Nanobody replacements against Enterobacter AriR

The target is the two-component-system connector protein AriR, from Enterobacter.

Target sequence: MSKAMTQQTYNFEALHDKGLAEHFLNAGRHLNGEAEVLGSAIRCILLTGDNLSNKEIILQLIHALEITEEPEACDVIRNTLEIVVGFTRDDI

Starting nanobody, numbered sequentially rather than by an antibody scheme: EVQLVESGGGLVQAGGSLRLSCAASGSDLDFIWERWYRQAPGKQRELVASIIGRSKLYYVDSVKGRFTISRDNAENTLYLQMNSLKPEDTAVYYCWDLDVGDDLSAYWGQGTQVTVSS

In silico complex, binder last:
């Protein structure tokens, strides 16, 4: 059982983008799946030693979407990606 | 330096078809995220279709079943096949591509006009 994975779900304070972090912290159950997807992306980035940035999160989410086959899971990942892009000025 | 150039727009009667092209020139892109947008006069630019991660296709509901996004790797060209066109499809169509360098940067084409007459 990955208790570190459960605690990583609440690792939004590690984000440099405080607007993004606050968005997910305030969303409650309306973004429950998206929060889990974002938390998993953050954990993957931190475990590889990369700098945690909206760029790295976006790249991780694109990779996750590419390898995911289930349509409902793809929808959650895509929605998470769109939220992160909305907070990322470099991608406008 | 990347440049995106759209072509294939024009005037077409409702029910007709057009194929838009977006040619990338300059350096090679990874083509990890490509989109078509459109903007009607007085309205906000809206997403039409995208290819994400080279293989995941997305369409907005208003064009599903009528439009097809595709890519020709040999010619570095993104396409939008538009069938069963409606007057509400009238807009300037833009292609968009993501560059991954030190920072993420988006590139936009200059746009191609599509006008659908009733």
């Amino acid at each position: 059982m990955s208790k570190a994975m459960t605690q990583q779900t609440y690792n939004f304070e590690a984000l440099h983008d405080k607007g993004l972090a606050e968005h997910f912290l305030n969303a409650g159950r309306h973004l429950n799946g998206e929060a889990e997807v974002l938390g998993s992306a953050i954990r993957c980035i931190l475990l590889t030693g990369d700098n945690l940035s909206n760029k790295e999160i976006i790249l991780q989410l694109i990779h996750a979407l590419e390898i995911t086959e289930e349509p409902e899971a793809c929808d959650v990942i895509r929605n998470t990606l769109e939220i992160v892009v909305g907070f990322t000025r470099d991608d406008i | 330096e990347v440049q995106l150039v759209e072509s294939g727009g024009g005037l077409v009667q409702a029910g007709g078809s057009l194929r838009l092209s977006c040619a990338a020139s300059g350096s090679d892109l990874d083509f990890i995220w490509e989109r078509w947008y459109r903007q009607a006069p007085g309205k906000q630019r809206e997403l039409v279709a995208s290819i994400i991660g080279r293989s995941k296709l997305y369409y907005v509901d208003s064009v599903k079943g009528r439009f097809t996004i595709s890519r020709d790797n040999a010619e570095n060209t993104l396409y939008l096949q538009m069938n069963s066109l409606k007057p509400e499809d009238t807009a300037v169509y833009y292609c968009w591509d993501l560059d991954v360098g030190d920072d993420l940067s988006a590139y936009w084409g200059q746009g191609t006009q599509v006008t659908v007459s009733s």

Nothing here is tested at the bench, and all structures and binding effects are model predictions.

The first mutant, Tyr58 to Trp in the nanobody's CDR2, probably binds about as strongly as the starting design. Tyrosine rests against target Arg78, whereas the larger tryptophan finds no lasting contact. Nanobody Trp96 meanwhile reaches target Ile92, which may offset the loss. The starting design remains the template, the best design so far, on which the next mutant is built.

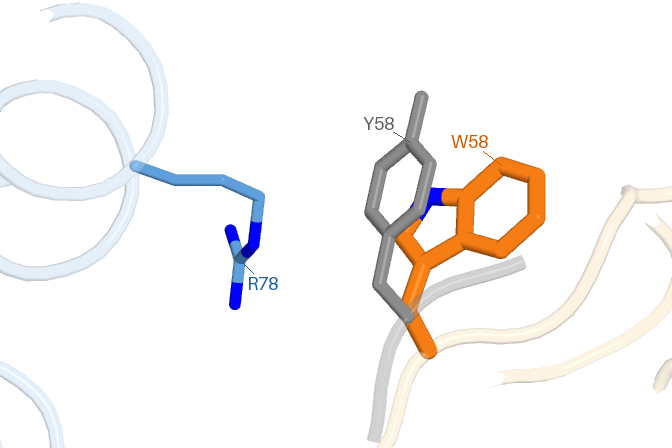
Tyr58 to Trp beside target Arg78, with the old side chain gray, the new one orange and target residues blue. The close-ups each come from a single predicted structure, whose polar contacts are dashed; the text counts only contacts that most of the models share.

Ile52 to Thr with Gly53 to Lys, both in CDR2, appears in the model to improve binding. Isoleucine lies against target Ile62, Leu65 and Leu81. Threonine keeps Ile62, gives up the leucines, and both touches and hydrogen-bonds to target Glu66. Nanobody Arg54 also settles against Glu66, bonding through its backbone, while Lys53 only grazes it, as glycine does. A small polar residue plausibly suits this edge of the hydrophobic patch, though this mutant cannot separate the replacements. Both enter the template.

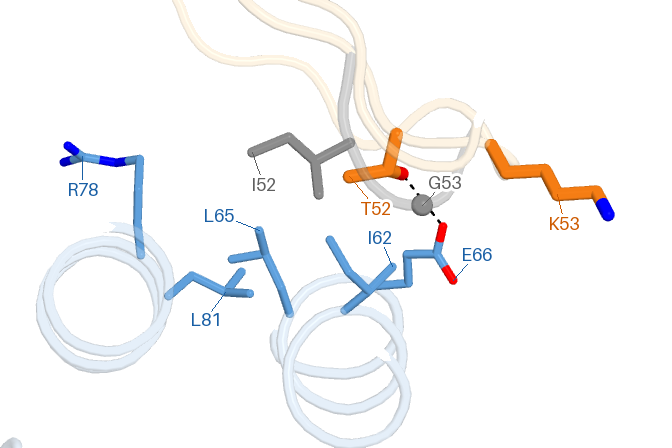
Ile52 to Thr and Gly53 to Lys, with target Ile62, Leu65, Glu66, Arg78 and Leu81.

Trp33 to Met, in CDR1, is predicted to be a strongly affinity-reducing change. Tryptophan covers target Ile62, Leu81 and Val85, and with methionine the model cannot place the nanobody reliably. A thin, flexible side chain presumably cannot stand in for the broad ring. Trp33 stays.

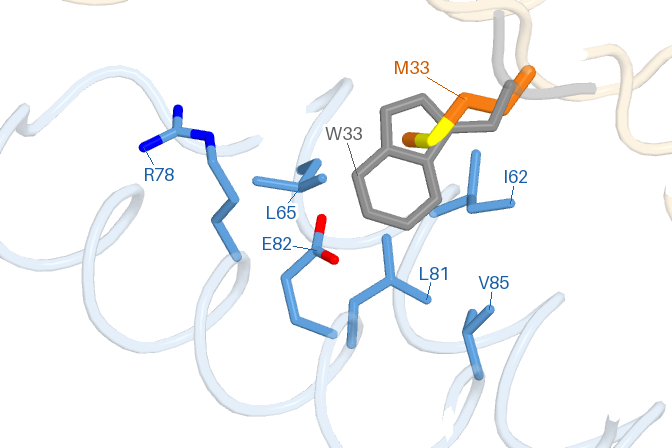
Trp33 to Met, with target Ile62, Leu65, Leu81 and Val85.

Calculations indicate that Lys56 to Phe with Tyr58 to Phe, both in CDR2, heavily disfavors complex formation. In the template, Lys56 lies along target Leu65 and Glu66 and hydrogen-bonds to the Thr68 backbone, while Tyr58 meets Arg78. The mutant has no dependable bound structure. Phenylalanine cannot make the lysine's bond, but either replacement could be responsible, and neither is kept.

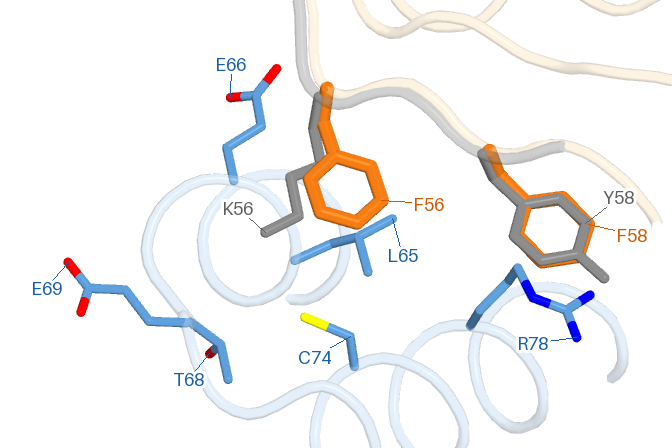
Lys56 to Phe and Tyr58 to Phe, near target Leu65, Glu66, Thr68 and Arg78.

Tyr58 to His alone yields a nanobody expected to grip the target more firmly than the template does. Histidine preserves the packing against target Arg78 and adds a hydrogen bond to it. An uncharged histidine can accept a bond from arginine, and this smaller polar side chain may fit here better than tyrosine or tryptophan. His58 joins the template.

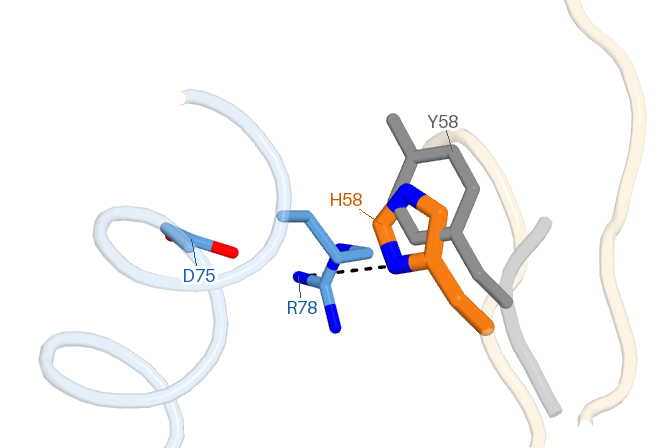
Tyr58 to His, with target Asp75 and Arg78.

The mutant combining Arg35 to Glu in CDR1 with Lys56 to Val seems, by prediction, to bind far less strongly than the template. Arg35 forms a salt bridge with target Glu82, and glutamate puts a like charge there instead. Valine still touches target Glu66 but loses Leu65 and the bond to Thr68. New packing of nanobody Ile32 on target Ile62, and of Trp96 on target Arg89, apparently cannot compensate. Either replacement could do the damage, and both are dropped.

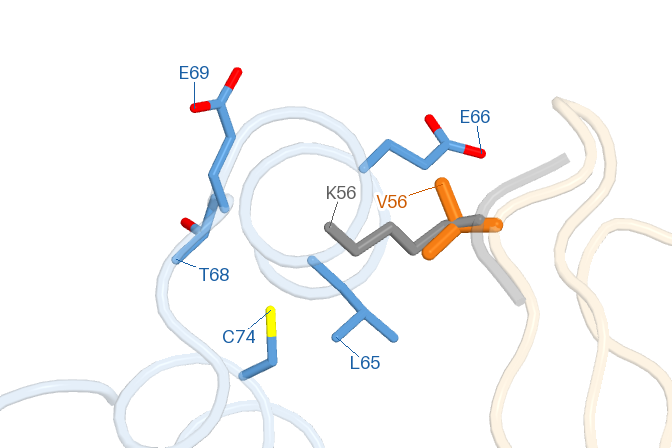
Lys56 to Val, with target Leu65, Glu66 and Thr68.

The mutant carrying His58 to Thr and, in CDR3, Trp96 to Asn probably binds as strongly as the template. Threonine touches target Leu65 and Arg78 without the hydrogen bond, and Asn96 gives up tryptophan's contact with target Val85. Elsewhere, nanobody Trp33 trades Ile62 for Val85, Ile32 takes up Ile62, and Leu47 reaches Arg78. These shifts may balance out, so the His58 bond does not look indispensable. The template is unchanged.

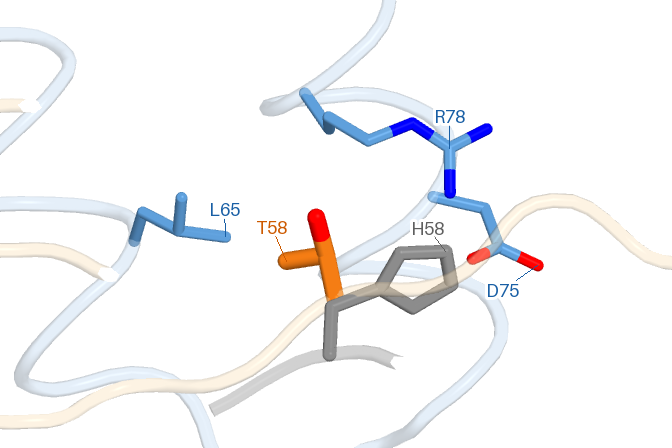
His58 to Thr, with target Leu65, Asp75 and Arg78.

Thr52 to Val with His58 to Tyr appears to impair predicted binding severely. No trustworthy complex emerges, so the bonds from Thr52 to target Glu66 and from His58 to Arg78 have no modelled counterpart. An earlier template tolerates Tyr58 and differs from this mutant only at position 52, which points to valine. It has threonine's shape but lacks the hydroxyl. Neither replacement is retained.

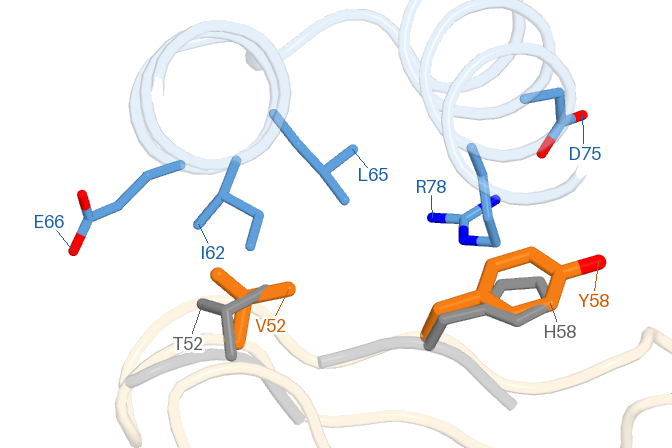
Thr52 to Val and His58 to Tyr, with target Ile62, Glu66 and Arg78.

Val100 to Thr, in CDR3, is an affinity-reducing change in the modelled complex. Valine only brushes target Lys55 and Leu59, and threonine holds no stable contact. Nanobody Trp33 also loses target Glu82, and Thr52 loses Ile62. A hydroxyl may be unwelcome beside Leu59, although so light a contact hardly explains the result. Val100 stays.

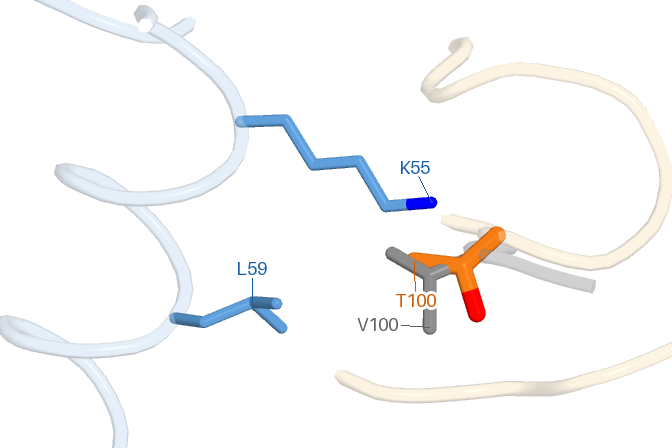
Val100 to Thr, with target Lys55 and Leu59.

According to the calculations, Leu104 to Val, also in CDR3, favors complex formation. Leucine sits against target Lys55 and Thr88, whereas valine sits against Lys55 and Ile58, and nanobody Leu98 now reaches target Val85. The shorter side chain may let the loop settle onto these hydrophobic helix residues. Val104 is carried into the template.

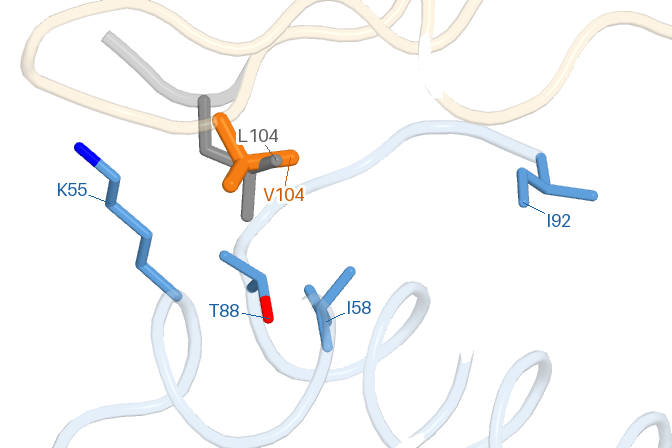
Leu104 to Val, with target Lys55, Ile58, Thr88 and Ile92.

Arg54 to Lys, in CDR2, gives a nanobody predicted to hold the target just as firmly as the template does. Both residues lie against target Glu66 and bond to it through their backbone, so exchanging one long, positive side chain for another changes little. Arg54 remains.

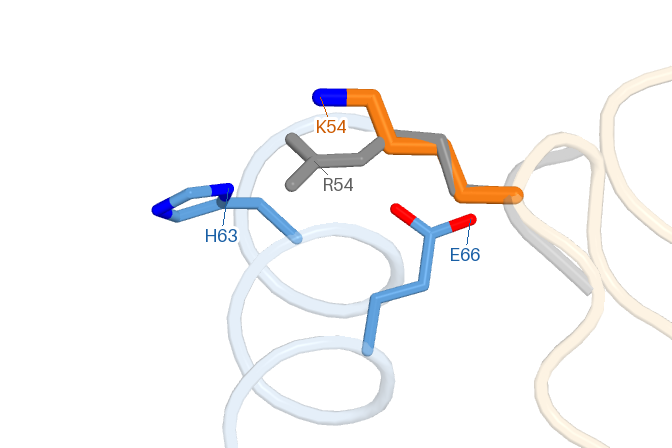
Arg54 to Lys, with target His63 and Glu66.

It seems from the model that the Thr52 to Ile mutant binds far less strongly than the template. Restoring isoleucine keeps target Ile62 and regains Leu65, but removes the packing and hydrogen bond with Glu66. Nanobody Arg54 lets go of Glu66 too, and Trp33 loses Ile62, which Ile32 and Lys53 now touch. As with valine, the missing hydroxyl is the likely cause, and it may help position the whole loop. Thr52 stays.

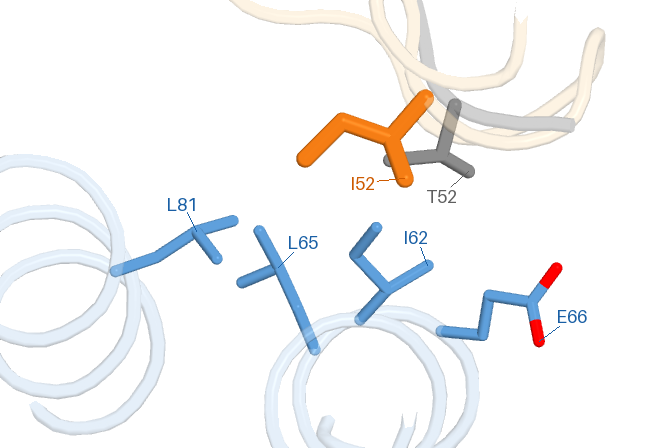
Thr52 to Ile, with target Ile62, Leu65, Glu66 and Leu81.

The mutant with Ile32 to Val in CDR1 and Ser105 to Asn in CDR3 probably binds as strongly as the template. Ile32 skims target Ile58, Leu59 and Ile62, while valine rests properly on Ile62. Asn105 just reaches target Asp90, where serine has no lasting partner. These small additions bring no computed gain and are not adopted.

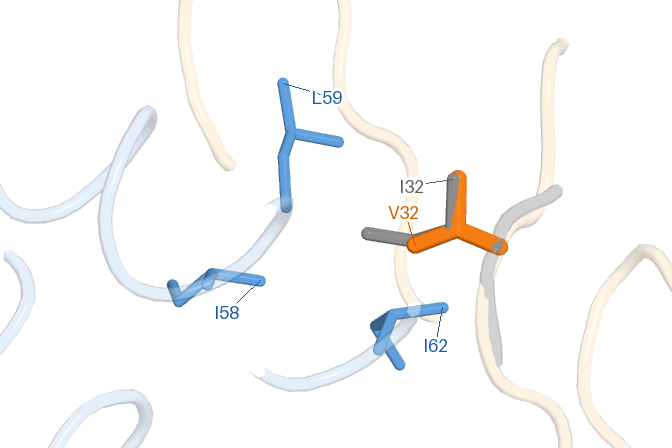
Ile32 to Val, with target Ile58, Leu59 and Ile62.

Ser105 to Asn on its own appears to have no effect on modelled binding. Neither side chain stays in touch with the target, which suggests that Val32 is also roughly neutral in the preceding pair. Ser105 remains.

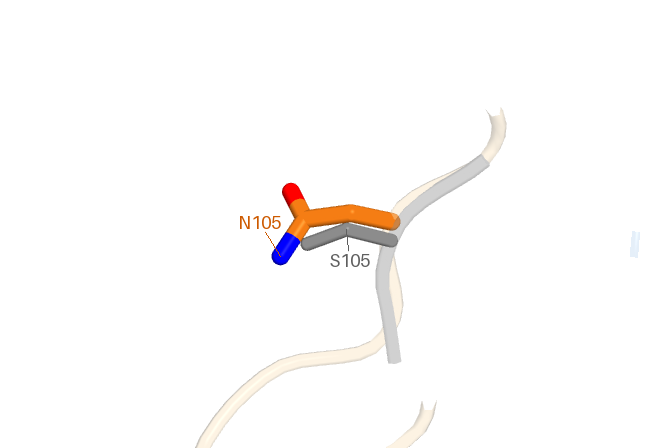
Ser105 to Asn, with no target residue near enough to draw.

Lys56 to Asn is computed to be an affinity-reducing change. Asparagine still lies against target Leu65 and Glu66, but bonds to the backbone of Leu65 instead of Thr68, and nanobody Thr52 slips off Ile62. Lysine's reach and positive charge may both matter on this acidic stretch, consistent with the poor predictions for the mutants containing Phe56 or Val56. The template keeps Lys56.

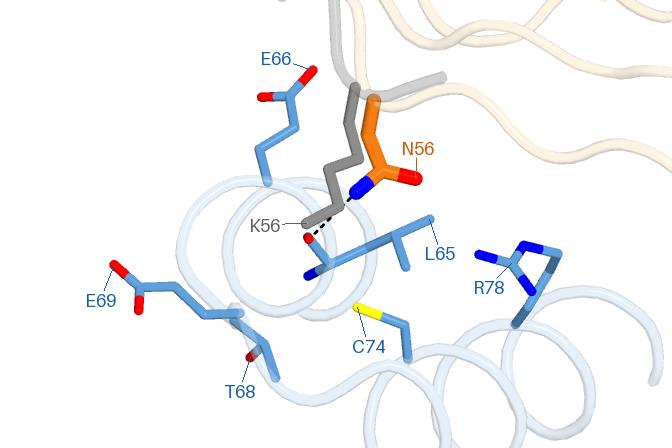
Lys56 to Asn, with target Leu65, Glu66, Thr68 and Glu69.

Calculations indicate that Arg54 to Tyr with Ala106 to Val, the latter in CDR3, is neutral toward complex formation. Tyrosine lies on target Ile62 and Glu66 but lacks arginine's backbone bond. Nanobody Thr52 loses its packing on Glu66, while Ile32 gains Ile62. Position 106 stays marginal, grazing target Asp90 as alanine and Val85 as valine. Gains and losses may cancel, and the template stands.

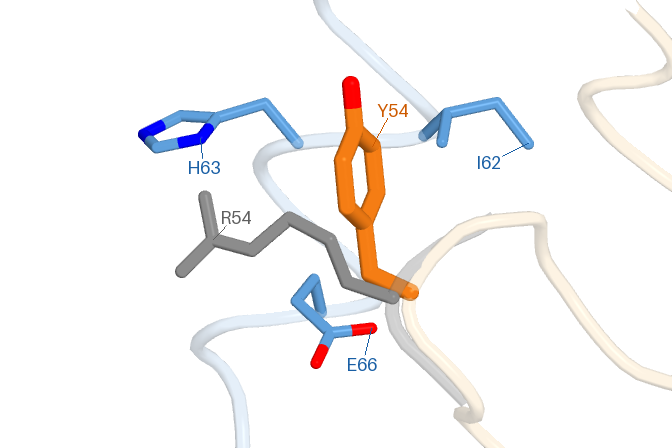
Arg54 to Tyr, with target Ile62, His63 and Glu66.

Trp33 to Phe yields a nanobody expected to grip the target far less firmly than the template does. Tryptophan here spans target Ile62, Leu81 and Glu82, whereas phenylalanine touches Leu65 and Leu81. Nanobody Thr52 also loses Ile62, though Ile32 picks it up. Taken with the methionine mutant, this suggests that the site needs tryptophan's full breadth, and that being hydrophobic or aromatic is not enough. Trp33 is retained.

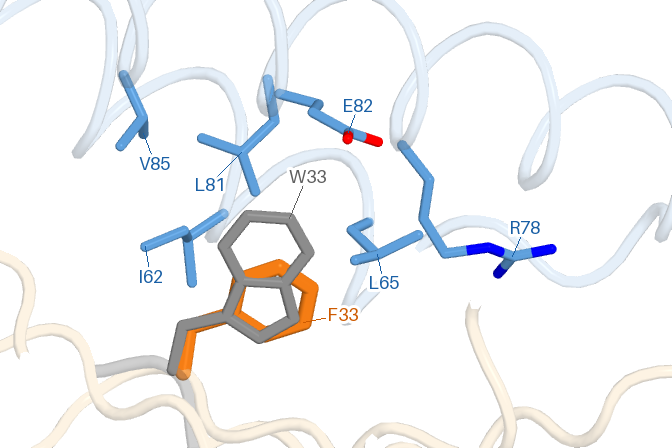
Trp33 to Phe, with target Ile62, Leu65, Leu81 and Glu82.

The best design overall carries Ile52 to Thr, Gly53 to Lys, Tyr58 to His and Leu104 to Val. It is predicted to bind far better than the starting nanobody, with a confidently modelled interface.

Final sequence: EVQLVESGGGLVQAGGSLRLSCAASGSDLDFIWERWYRQAPGKQRELVASITKRSKLHYVDSVKGRFTISRDNAENTLYLQMNSLKPEDTAVYYCWDLDVGDDVSAYWGQGTQVTVSS

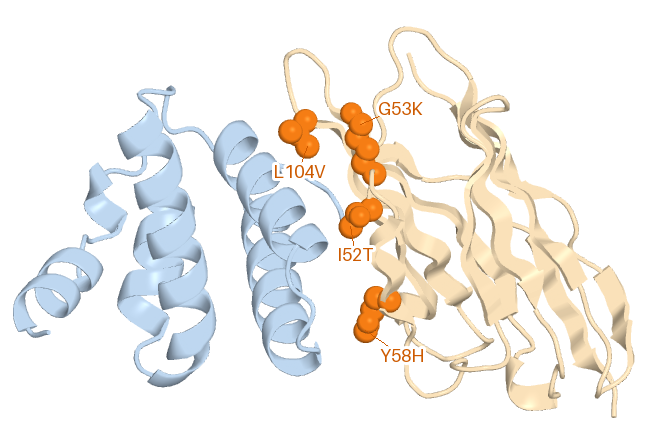
The final complex, with the target pale blue, the nanobody pale orange and the side chains that differ from the start as orange spheres.

Against AriR, the predictions favor a broad hydrophobic center with well-matched polar groups around it. Nanobody Trp33 covers target Ile62 and Leu81, with Arg35 pairing with Glu82 alongside. In CDR2, the preference is for a small hydroxyl-bearing residue at 52 to bond to target Glu66, a long, positive lysine at 56 to reach the Thr68 backbone, and a compact polar residue such as histidine at 58 against Arg78. In CDR3, valines at 100 and 104 suit target Leu59 and Ile58, while Leu98 covers Val85 and the Gly101 backbone bonds to Lys55.

Nanobody positions 32, 54 and 105 tolerate the replacements tried. The predictions argue against shrinking Trp33, putting a purely hydrophobic residue at 52, shortening Lys56 or making Val100 polar. An acidic residue facing target Glu82 also looks best avoided, although that evidence comes only from a double mutant.